Substitutions in a nanobody modelled against HMG-CoA reductase

The starting design is a 125-residue nanobody that sits with its CDR3 against a largely hydrophobic surface of the target, hydroxymethylglutaryl-CoA reductase from an Anaerolineae bacterium (the sequence may be just one domain). All structures and binding outcomes here are computed predictions, with nothing measured in an assay.

Target sequence: MAVPSFLLKKLYIKGSLKNTAQGFELALKNNLAPGSLIGLGPLKIDETEYPPSAVTMVTPQGEFKGDQVSSKSPLTFAMNTEVKIRVQGEPISEGTHHIVFSVLTREVGRIEFDLTDNLTP

Starting nanobody: QVQLQESGGGTVQPGGSLKLSCSAAPESLGDSWLMGWFRQAPGQEREFVAGINWANGDTYYADSVKGRFTISRDNAMNAVYLQMNSVKAEDTAVYYCAAVNVWALFSRSNAGFYWGQGTQVTVSS

A model of the two together, with the target as the first chain:
């Protein structure tokens, strides 16, 4: 079953996908519920996977590499916080992209959610 | 462990109104919880109808009920209410009260859901 779109709107800053000098980035904003991240799975963009080690999460608590997150070193995803997701890799083309997050949460175990966003010049 | 009790189901004419109630006991819901309603018609999968985010009071509605149904809550009583207006034949279903950790909606598992026993709503002329 796909995640209801009204919930996705509470997690993603649409239009935030953009290229950077080191790859690309996008932003999440938690308008849904507090959560505890205890693991990051690979991030998928279309057909390309990026390992957690290529991902940096920029949070109000600081910057964290995706492979630093574990049950012993959890990352809090508090209400009303923005997290920038920086990914090291090749620049992404213009146009529409399908982005898949897989994360392990303390509250309910593994969850996945898909986003679609458009990269414009 | 959360126990949910629904009431208010019954038969209603098309265009009519009905109010469903659900209370949770014996515990208060936490900040990551949603309480609300799902429904299931014969031969169909259970579908989301309406819910309230316990952290901030935000309400959510399925597209098929927007503008016709209103969900509300009473925090002191750990209760939610579903006001069903302008009902249609397609609203006929068993309505289940639910309490769920919001993140479980992103999982394929139902492990984070608590369900009531259901209350029948029948829309017939």

Numbering runs sequentially along each chain and follows no antibody scheme. The site comprises the target's N-terminal helix, its loop from Leu32 to Pro34, and its strand from Arg110 to Asp114. The binder's CDR3 lays Trp103 against the loop and Phe106 between helix and strand. CDR1 meets the same loop, while CDR2 and framework Phe48 reach the helix. Each mutant is built on the current lead, initially this design, and compared with it.

We begin with p.Asp31Tyr/p.Asn101Val/p.Trp103Leu. Asp31 in CDR1 rests on target Pro34, and Asn101 in CDR3 on target Val108. Trp103 covers the target's Leu11, Ile111 and Leu32 through Gly35, and hydrogen-bonds to the Pro34 backbone. Introduced into the lead, the substitutions produce a predicted loss in binding. Tyr31 finds no stable partner, Val101 only grazes the target, and the binder's Ser32 loses its hydrogen bond. Leu103 touches only target Ala33, Glu107 and Val108. Leucine lacks the indole's breadth and its NH, a plausible cause, though the substitutions are not separated.

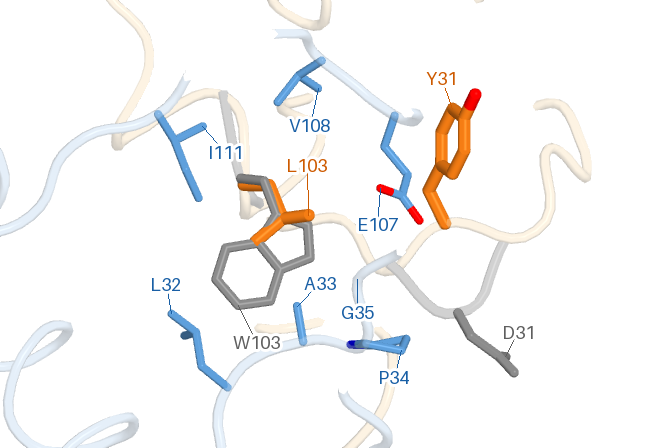
The p.Trp103Leu and p.Asp31Tyr sites near target Leu32 to Gly35, Glu107 and Val108, with old side chains gray, new ones orange and target residues blue. Here and below, any dashes link polar atoms that lie close in one sampled model; the discussion ignores those that don't recur across predictions.

In CDR1, p.Ser32Leu replaces a serine that hydrogen-bonds to the backbone of target Pro34. The mutant's modelled hold on the target is weaker. The leucine packs on target Pro34 and Glu107, and the binder's Asn101 also reaches Glu107, but the hydrogen bond and the neighbouring Asp31 contact are gone. The added packing apparently fails to repay them.

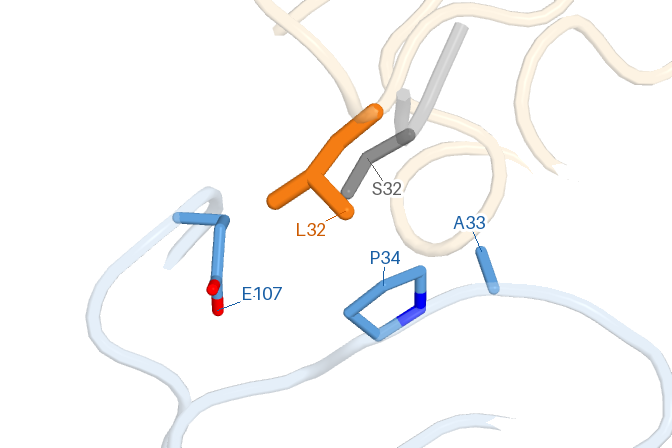
The p.Ser32Leu site beside target Ala33, Pro34 and Glu107.

With p.Phe106Tyr, a hydroxyl is added to a ring that contacts target Val3, Leu11, Leu32, Ile111 and Phe113, while the residue's backbone hydrogen-bonds to that of target Glu112. Set against the lead, this is predicted to be an equivalent binder. Tyrosine keeps the backbone bond and the packing on target Ile111 and Phe113, trading the rest for Leu8. The pocket seems to allow some repositioning.

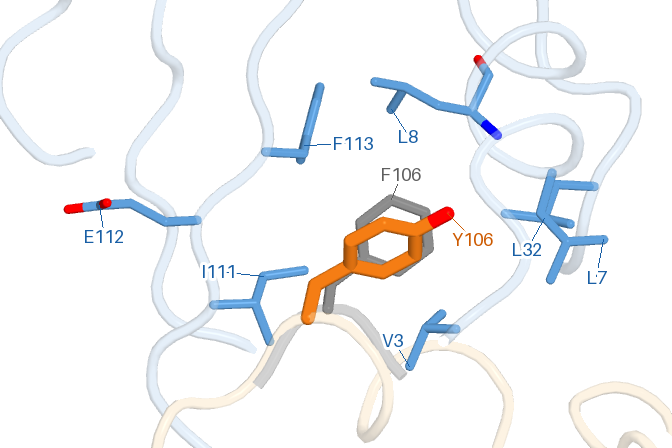
The p.Phe106Tyr site among target Val3, Leu7, Leu8, Leu32 and Ile111 to Phe113.

The mutant p.Asn56Met/p.Trp103Arg/p.Phe106Arg changes a CDR2 residue lying on target Met79, along with the CDR3 aromatics on the target's loop and strand. This makes for a far worse predicted binder. No reliable pose emerges, so contacts cannot be read. Putting positive charges against such nonpolar surfaces is probably costly.

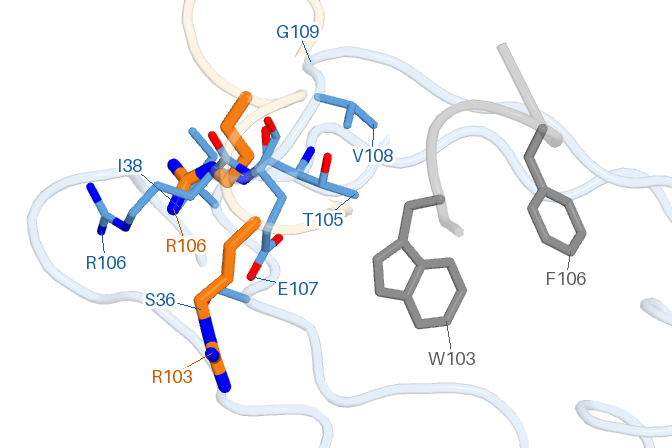
The p.Phe106Arg and p.Trp103Arg sites, with the mutant laid onto the lead's pose, near target Ser36, Ile38 and Thr105 to Gly109.

Next is p.Asn53Glu/p.Phe106Ser/p.Ser107Asn. Asn53 in CDR2 hydrogen-bonds to the backbone of target Leu32, Phe106 fills its pocket, and Ser107 brushes target Arg110 and Ile111. Together the substitutions lower predicted affinity. Glu53 turns to a salt bridge with target Lys10, Ser106 touches only target Ile111 and Glu112, and Asn107 makes no lasting contact. The binder's Asn56 and Tyr60 gain hydrogen bonds, and Trp103 exchanges target Leu32 for Leu8. My inference is that the new polar contacts cannot compensate for an underfilled pocket.

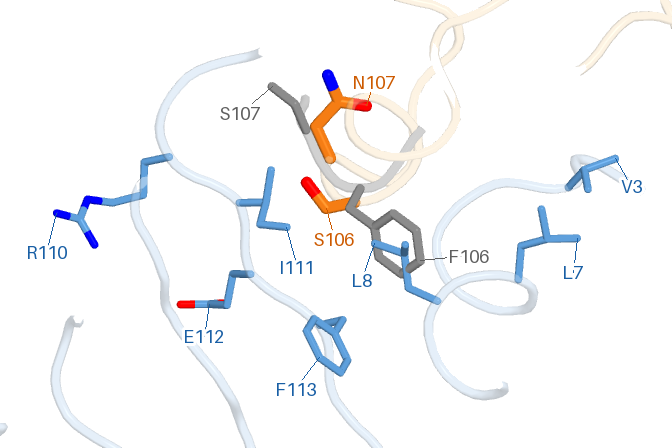
The p.Phe106Ser and p.Ser107Asn sites near target Val3, Leu7, Leu8 and Arg110 to Phe113.

On its own, p.Asn53Tyr puts a ring in place of the amide bonded to the target's Leu32 backbone. It produces essentially no net change in predicted binding. Tyrosine bonds to the same backbone, although the binder's Asp31 slips off target Pro34. There appears to be room here for a larger side chain that keeps the bond.

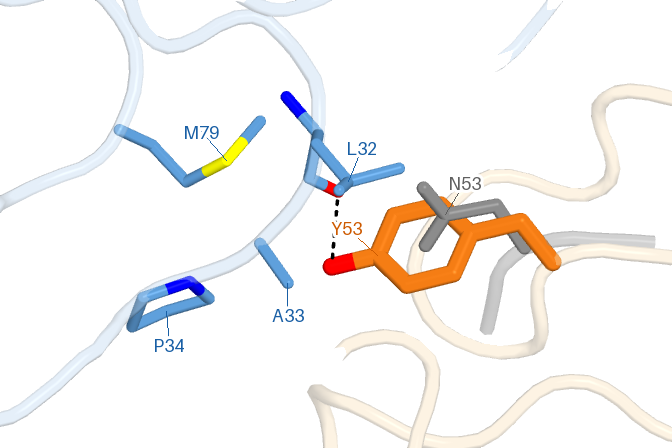
The p.Asn53Tyr site beside target Leu32 to Pro34 and Met79.

In p.Asp58Gln/p.Trp103Met/p.Phe106Thr, the CDR2 aspartate that forms a salt bridge with target Lys10 changes together with the aromatics covering target Leu11, Leu32 and Ile111. The binder's computed hold is much weaker, and its placement becomes uncertain. Shrinking both large side chains probably removes too much buried surface, but their shares and that of the charge are unknown.

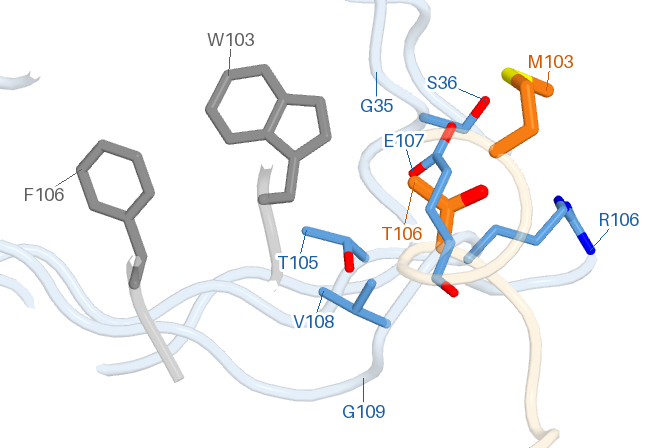
The p.Phe106Thr and p.Trp103Met sites, with the mutant superposed on the lead's pose, near target Gly35, Ser36 and Thr105 to Gly109.

The substitutions p.Asn101Asp/p.Ala104Val/p.Ser107Arg all fall in CDR3. Asn101 lies against target Val108, Ala104 skims it, and Ser107 lightly touches target Arg110 and Ile111. Set against the lead, this is predicted to be a far weaker binder, with no trustworthy pose to explain why. Like charges may contribute, since Asp101 would lie near target Glu107 and Arg107 near target Arg110.

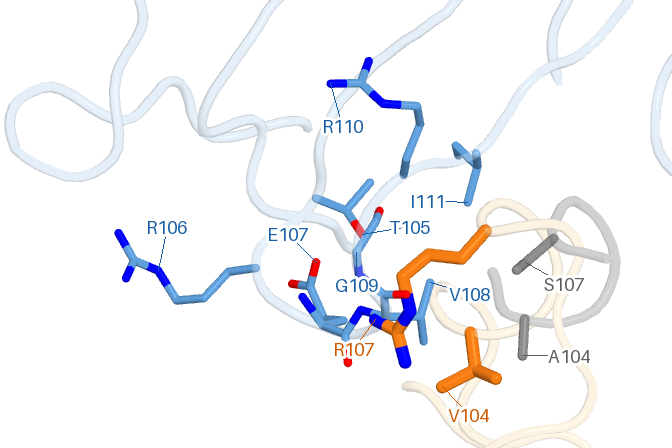
The p.Ser107Arg and p.Ala104Val sites, with the mutant overlaid on the lead's pose, near target Thr105 to Ile111.

With p.Phe106Met, a flexible thioether replaces the ring between the target's helix and strand. This makes for a practically unchanged binder in the model. Methionine retains target Leu11, Ile111 and Phe113 and the backbone bond to Glu112, giving up Val3 and Leu32. Aromaticity therefore seems dispensable here.

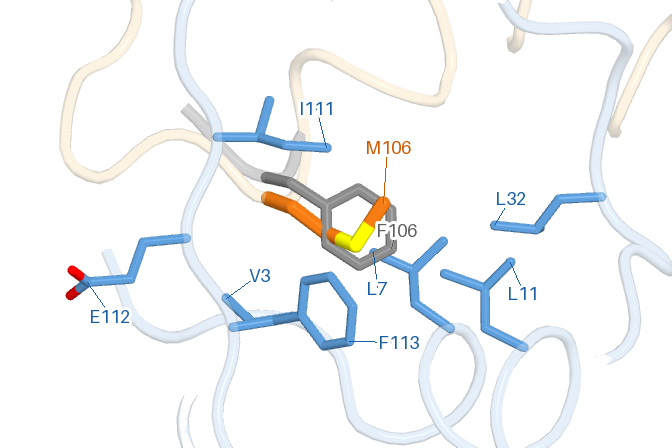
The p.Phe106Met site among target Val3, Leu7, Leu11, Leu32 and Ile111 to Phe113.

In p.Ser32Ile/p.Asn53Arg/p.Arg108Ser, the first two original residues hydrogen-bond to the backbone of target Pro34 and Leu32 respectively, while Arg108 in CDR3 has no regular partner. The combination lowers predicted affinity. Ile32 and Ser108 make no sustained contact, and Arg53 merely grazes target Leu32. The binder's Trp33 gains packing on target Leu7 and Leu32 and a bond to the latter's backbone, but its Asp31 contact and Asp58 salt bridge disappear. The polar losses probably outweigh that gain.

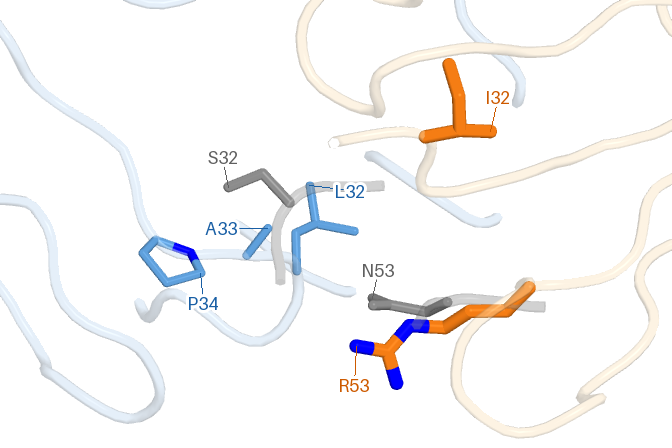
The p.Asn53Arg and p.Ser32Ile sites beside target Leu32, Ala33 and Pro34.

The substitution p.Phe106Leu puts a branched aliphatic side chain where the ring meets target Val3, Leu11, Leu32, Ile111 and Phe113. It produces a predicted gain in binding, and the mutant becomes the current lead. Leucine packs on target Val3, Leu7, Ile111 and Phe113 and keeps the backbone bond to Glu112. Elsewhere, framework Glu45 bonds to the backbone of target Met1, and the binder's Asp58 loses its salt bridge. Since phenylalanine, tyrosine and methionine perform alike, leucine's advantage is probably one of shape.

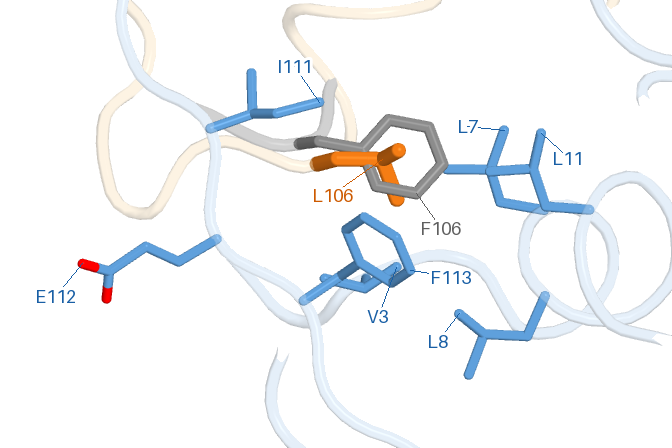
The p.Phe106Leu site among target Val3, Leu7, Leu8, Leu11 and Ile111 to Phe113.

Onto this lead go p.Asn53Lys/p.Ala55Gly/p.Ser107Asn. Asn53 bonds to the target's Leu32 backbone, Ala55 in CDR2 has no steady partner, and Ser107 just reaches target Ile111. The modelled hold is stronger, and all three are carried forward. Lys53 keeps the bond and adds packing on target Ala33, while Gly55 stays clear. Asn107 packs on target Ile111 and hydrogen-bonds to the backbone of Arg110 and Glu112. The binder's Trp103 reaches target Asn30, and its Arg108 gains a backbone bond with target Met1 and a salt bridge with Asp114. The binder's Ser32, Glu45 and Leu106 lose their hydrogen bonds. An amide suits an exposed strand edge and may contribute, but Asn107 made no such bonds alongside Ser106, so context seems to matter.

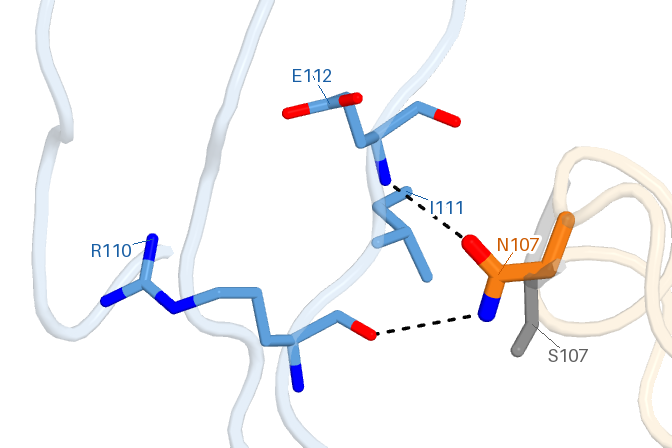
The p.Ser107Asn site against target Arg110, Ile111 and Glu112.

Now p.Arg108Gly removes the side chain paired with target Asp114, from a residue whose backbone bonds to target Met1. The mutant is an equivalent binder by prediction, so arginine stays. The backbone bond survives and the salt bridge goes, suggesting that this ion pair adds little.

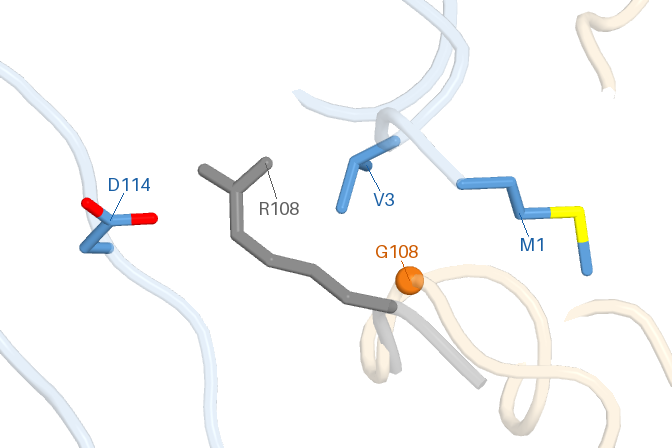
The p.Arg108Gly site near target Met1, Val3 and Asp114.

Further along CDR3, p.Phe113Gly removes the binder's own Phe113 ring, which rests on target Met1. This makes for a roughly unchanged predicted binder, and the lead stands. Glycine has no stable contact. The binder's Arg108 shifts its backbone bond from target Met1 to Glu112 and forms a salt bridge there, while its Leu34 meets target Phe6. Either the ring contributes little or these adjustments offset it.

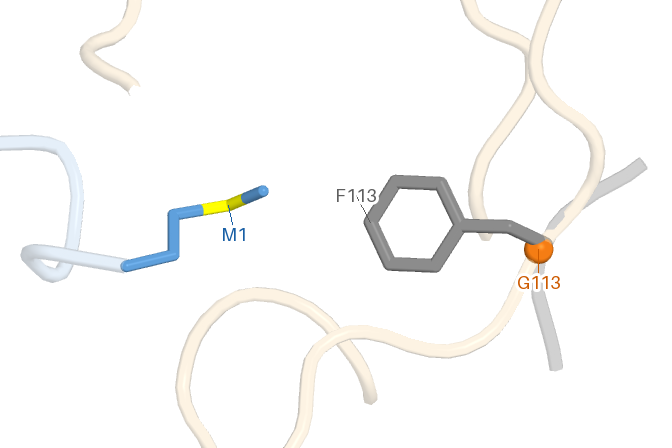
The p.Phe113Gly site beside target Met1.

Then comes p.Tyr60Ile/p.Asn101Glu/p.Leu106Phe. In the lead, Tyr60 in CDR2 lies on target Phe6 and Lys10, Asn101 on target Val108, and Leu106 on target Leu7, Leu11, Ile111 and Phe113. The substitutions sharply lower predicted affinity, and the pose shifts. Ile60 keeps only target Phe6, Glu101 barely reaches target Ala33, and Phe106 moves to target Leu8, Val108 and Ile111. Framework Phe48 leaves the helix, while the binder's Ser32 and Lys53 rearrange on the target's loop. Lost helix packing and an acid near target Glu107 are both plausible causes.

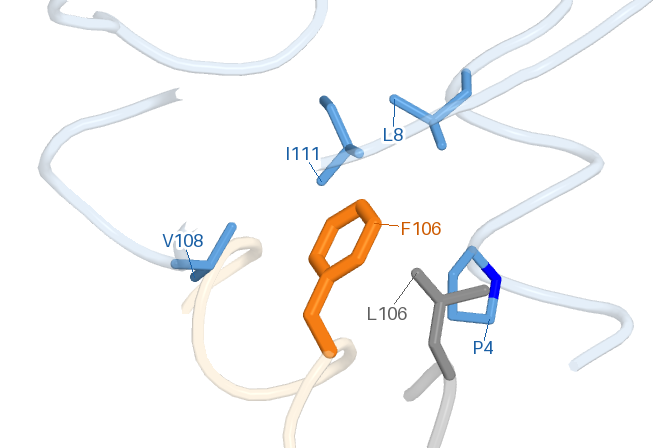
The p.Leu106Phe site, with the lead laid onto the mutant's pose, near target Pro4, Leu8, Val108 and Ile111.

In p.Asn101His/p.Asn110Asp/p.Phe113Tyr, all in CDR3, Asn101 starts on target Val108, while the binder's Asn110 brushes target Met1 and its Phe113 packs there. The mutant produces a gain in computed binding and becomes the current lead. His101 spans target Glu107 and Val108, Asp110 and Tyr113 both pack on target Met1, and the binder's Lys53 releases target Ala33. A polar ring may suit that mixed acidic and nonpolar spot, though no substitution can be credited alone.

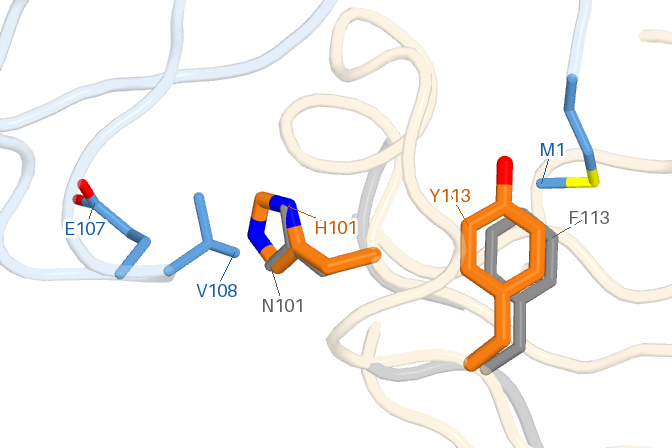
The p.Asn101His and p.Phe113Tyr sites with target Met1, Glu107 and Val108.

The mutant p.His101Ile/p.Leu105Tyr/p.Leu106Phe alters that histidine on target Glu107 and Val108, a leucine on target Leu7, and the pocket leucine beside it. The predicted hold is much weaker. Ile101 keeps only target Val108, Tyr105 adds target Pro4, and Phe106 packs widely and restores the backbone bond to target Glu112. The binder's Asn107 and Arg108 also gain polar contacts, while Trp103 loses target Asn30 and Phe77 and framework Arg46 leaves target Met1. The contacts do not readily explain so large a drop, though adjacent rings might crowd CDR3.

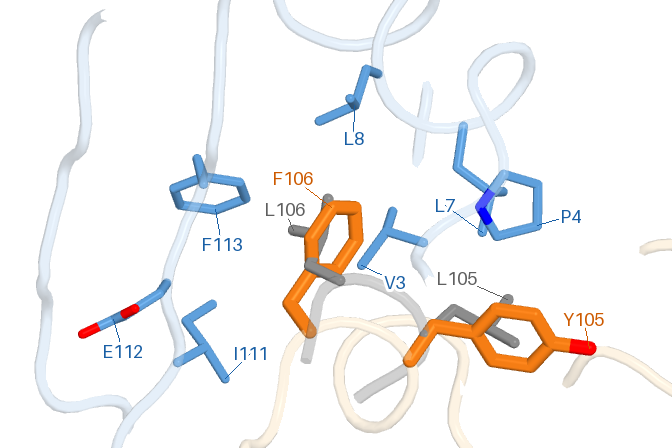
The p.Leu106Phe and p.Leu105Tyr sites near target Val3, Pro4, Leu7, Leu8 and Ile111 to Phe113.

The best design overall carries p.Asn53Lys/p.Ala55Gly/p.Asn101His/p.Phe106Leu/p.Ser107Asn/p.Asn110Asp/p.Phe113Tyr. It is predicted to bind far better than the start, with a confidently modelled interface.

Final nanobody: QVQLQESGGGTVQPGGSLKLSCSAAPESLGDSWLMGWFRQAPGQEREFVAGIKWGNGDTYYADSVKGRFTISRDNAMNAVYLQMNSVKAEDTAVYYCAAVHVWALLNRSDAGYYWGQGTQVTVSS

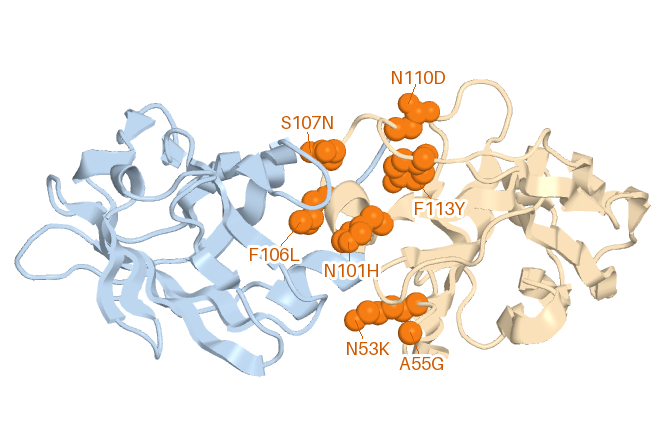
The whole final complex, with the target pale blue, the binder pale orange and side chains that differ from the start as orange spheres.

For this target, the predictions favor a hydrophobic CDR3 core bordered by hydrogen bonds to the target's backbone. Binder position 103 appears to want tryptophan, spread over the loop around target Pro34, although it was only replaced in combinations. Position 106 wants a substantial hydrophobic side chain against target Ile111 and Phe113, with leucine preferred to phenylalanine, tyrosine or methionine. In the best design, the binder's Phe48, Tyr60 and Leu105 cover the helix, Lys53 bonds to the target's Leu32 backbone, Asn107 bonds to the strand, and His101 lies on target Glu107 and Val108. The side chains at binder positions 108 and 113 seem individually dispensable.

The predictions argue against small polar or charged residues at binder position 106, and against acidic or aliphatic residues at 101, all seen only in combined mutants. They also disfavor a bulky aliphatic residue at binder position 32. Extra salt bridges or more extensive contacts do not reliably improve predicted binding, which seems to depend more on how well the core fits.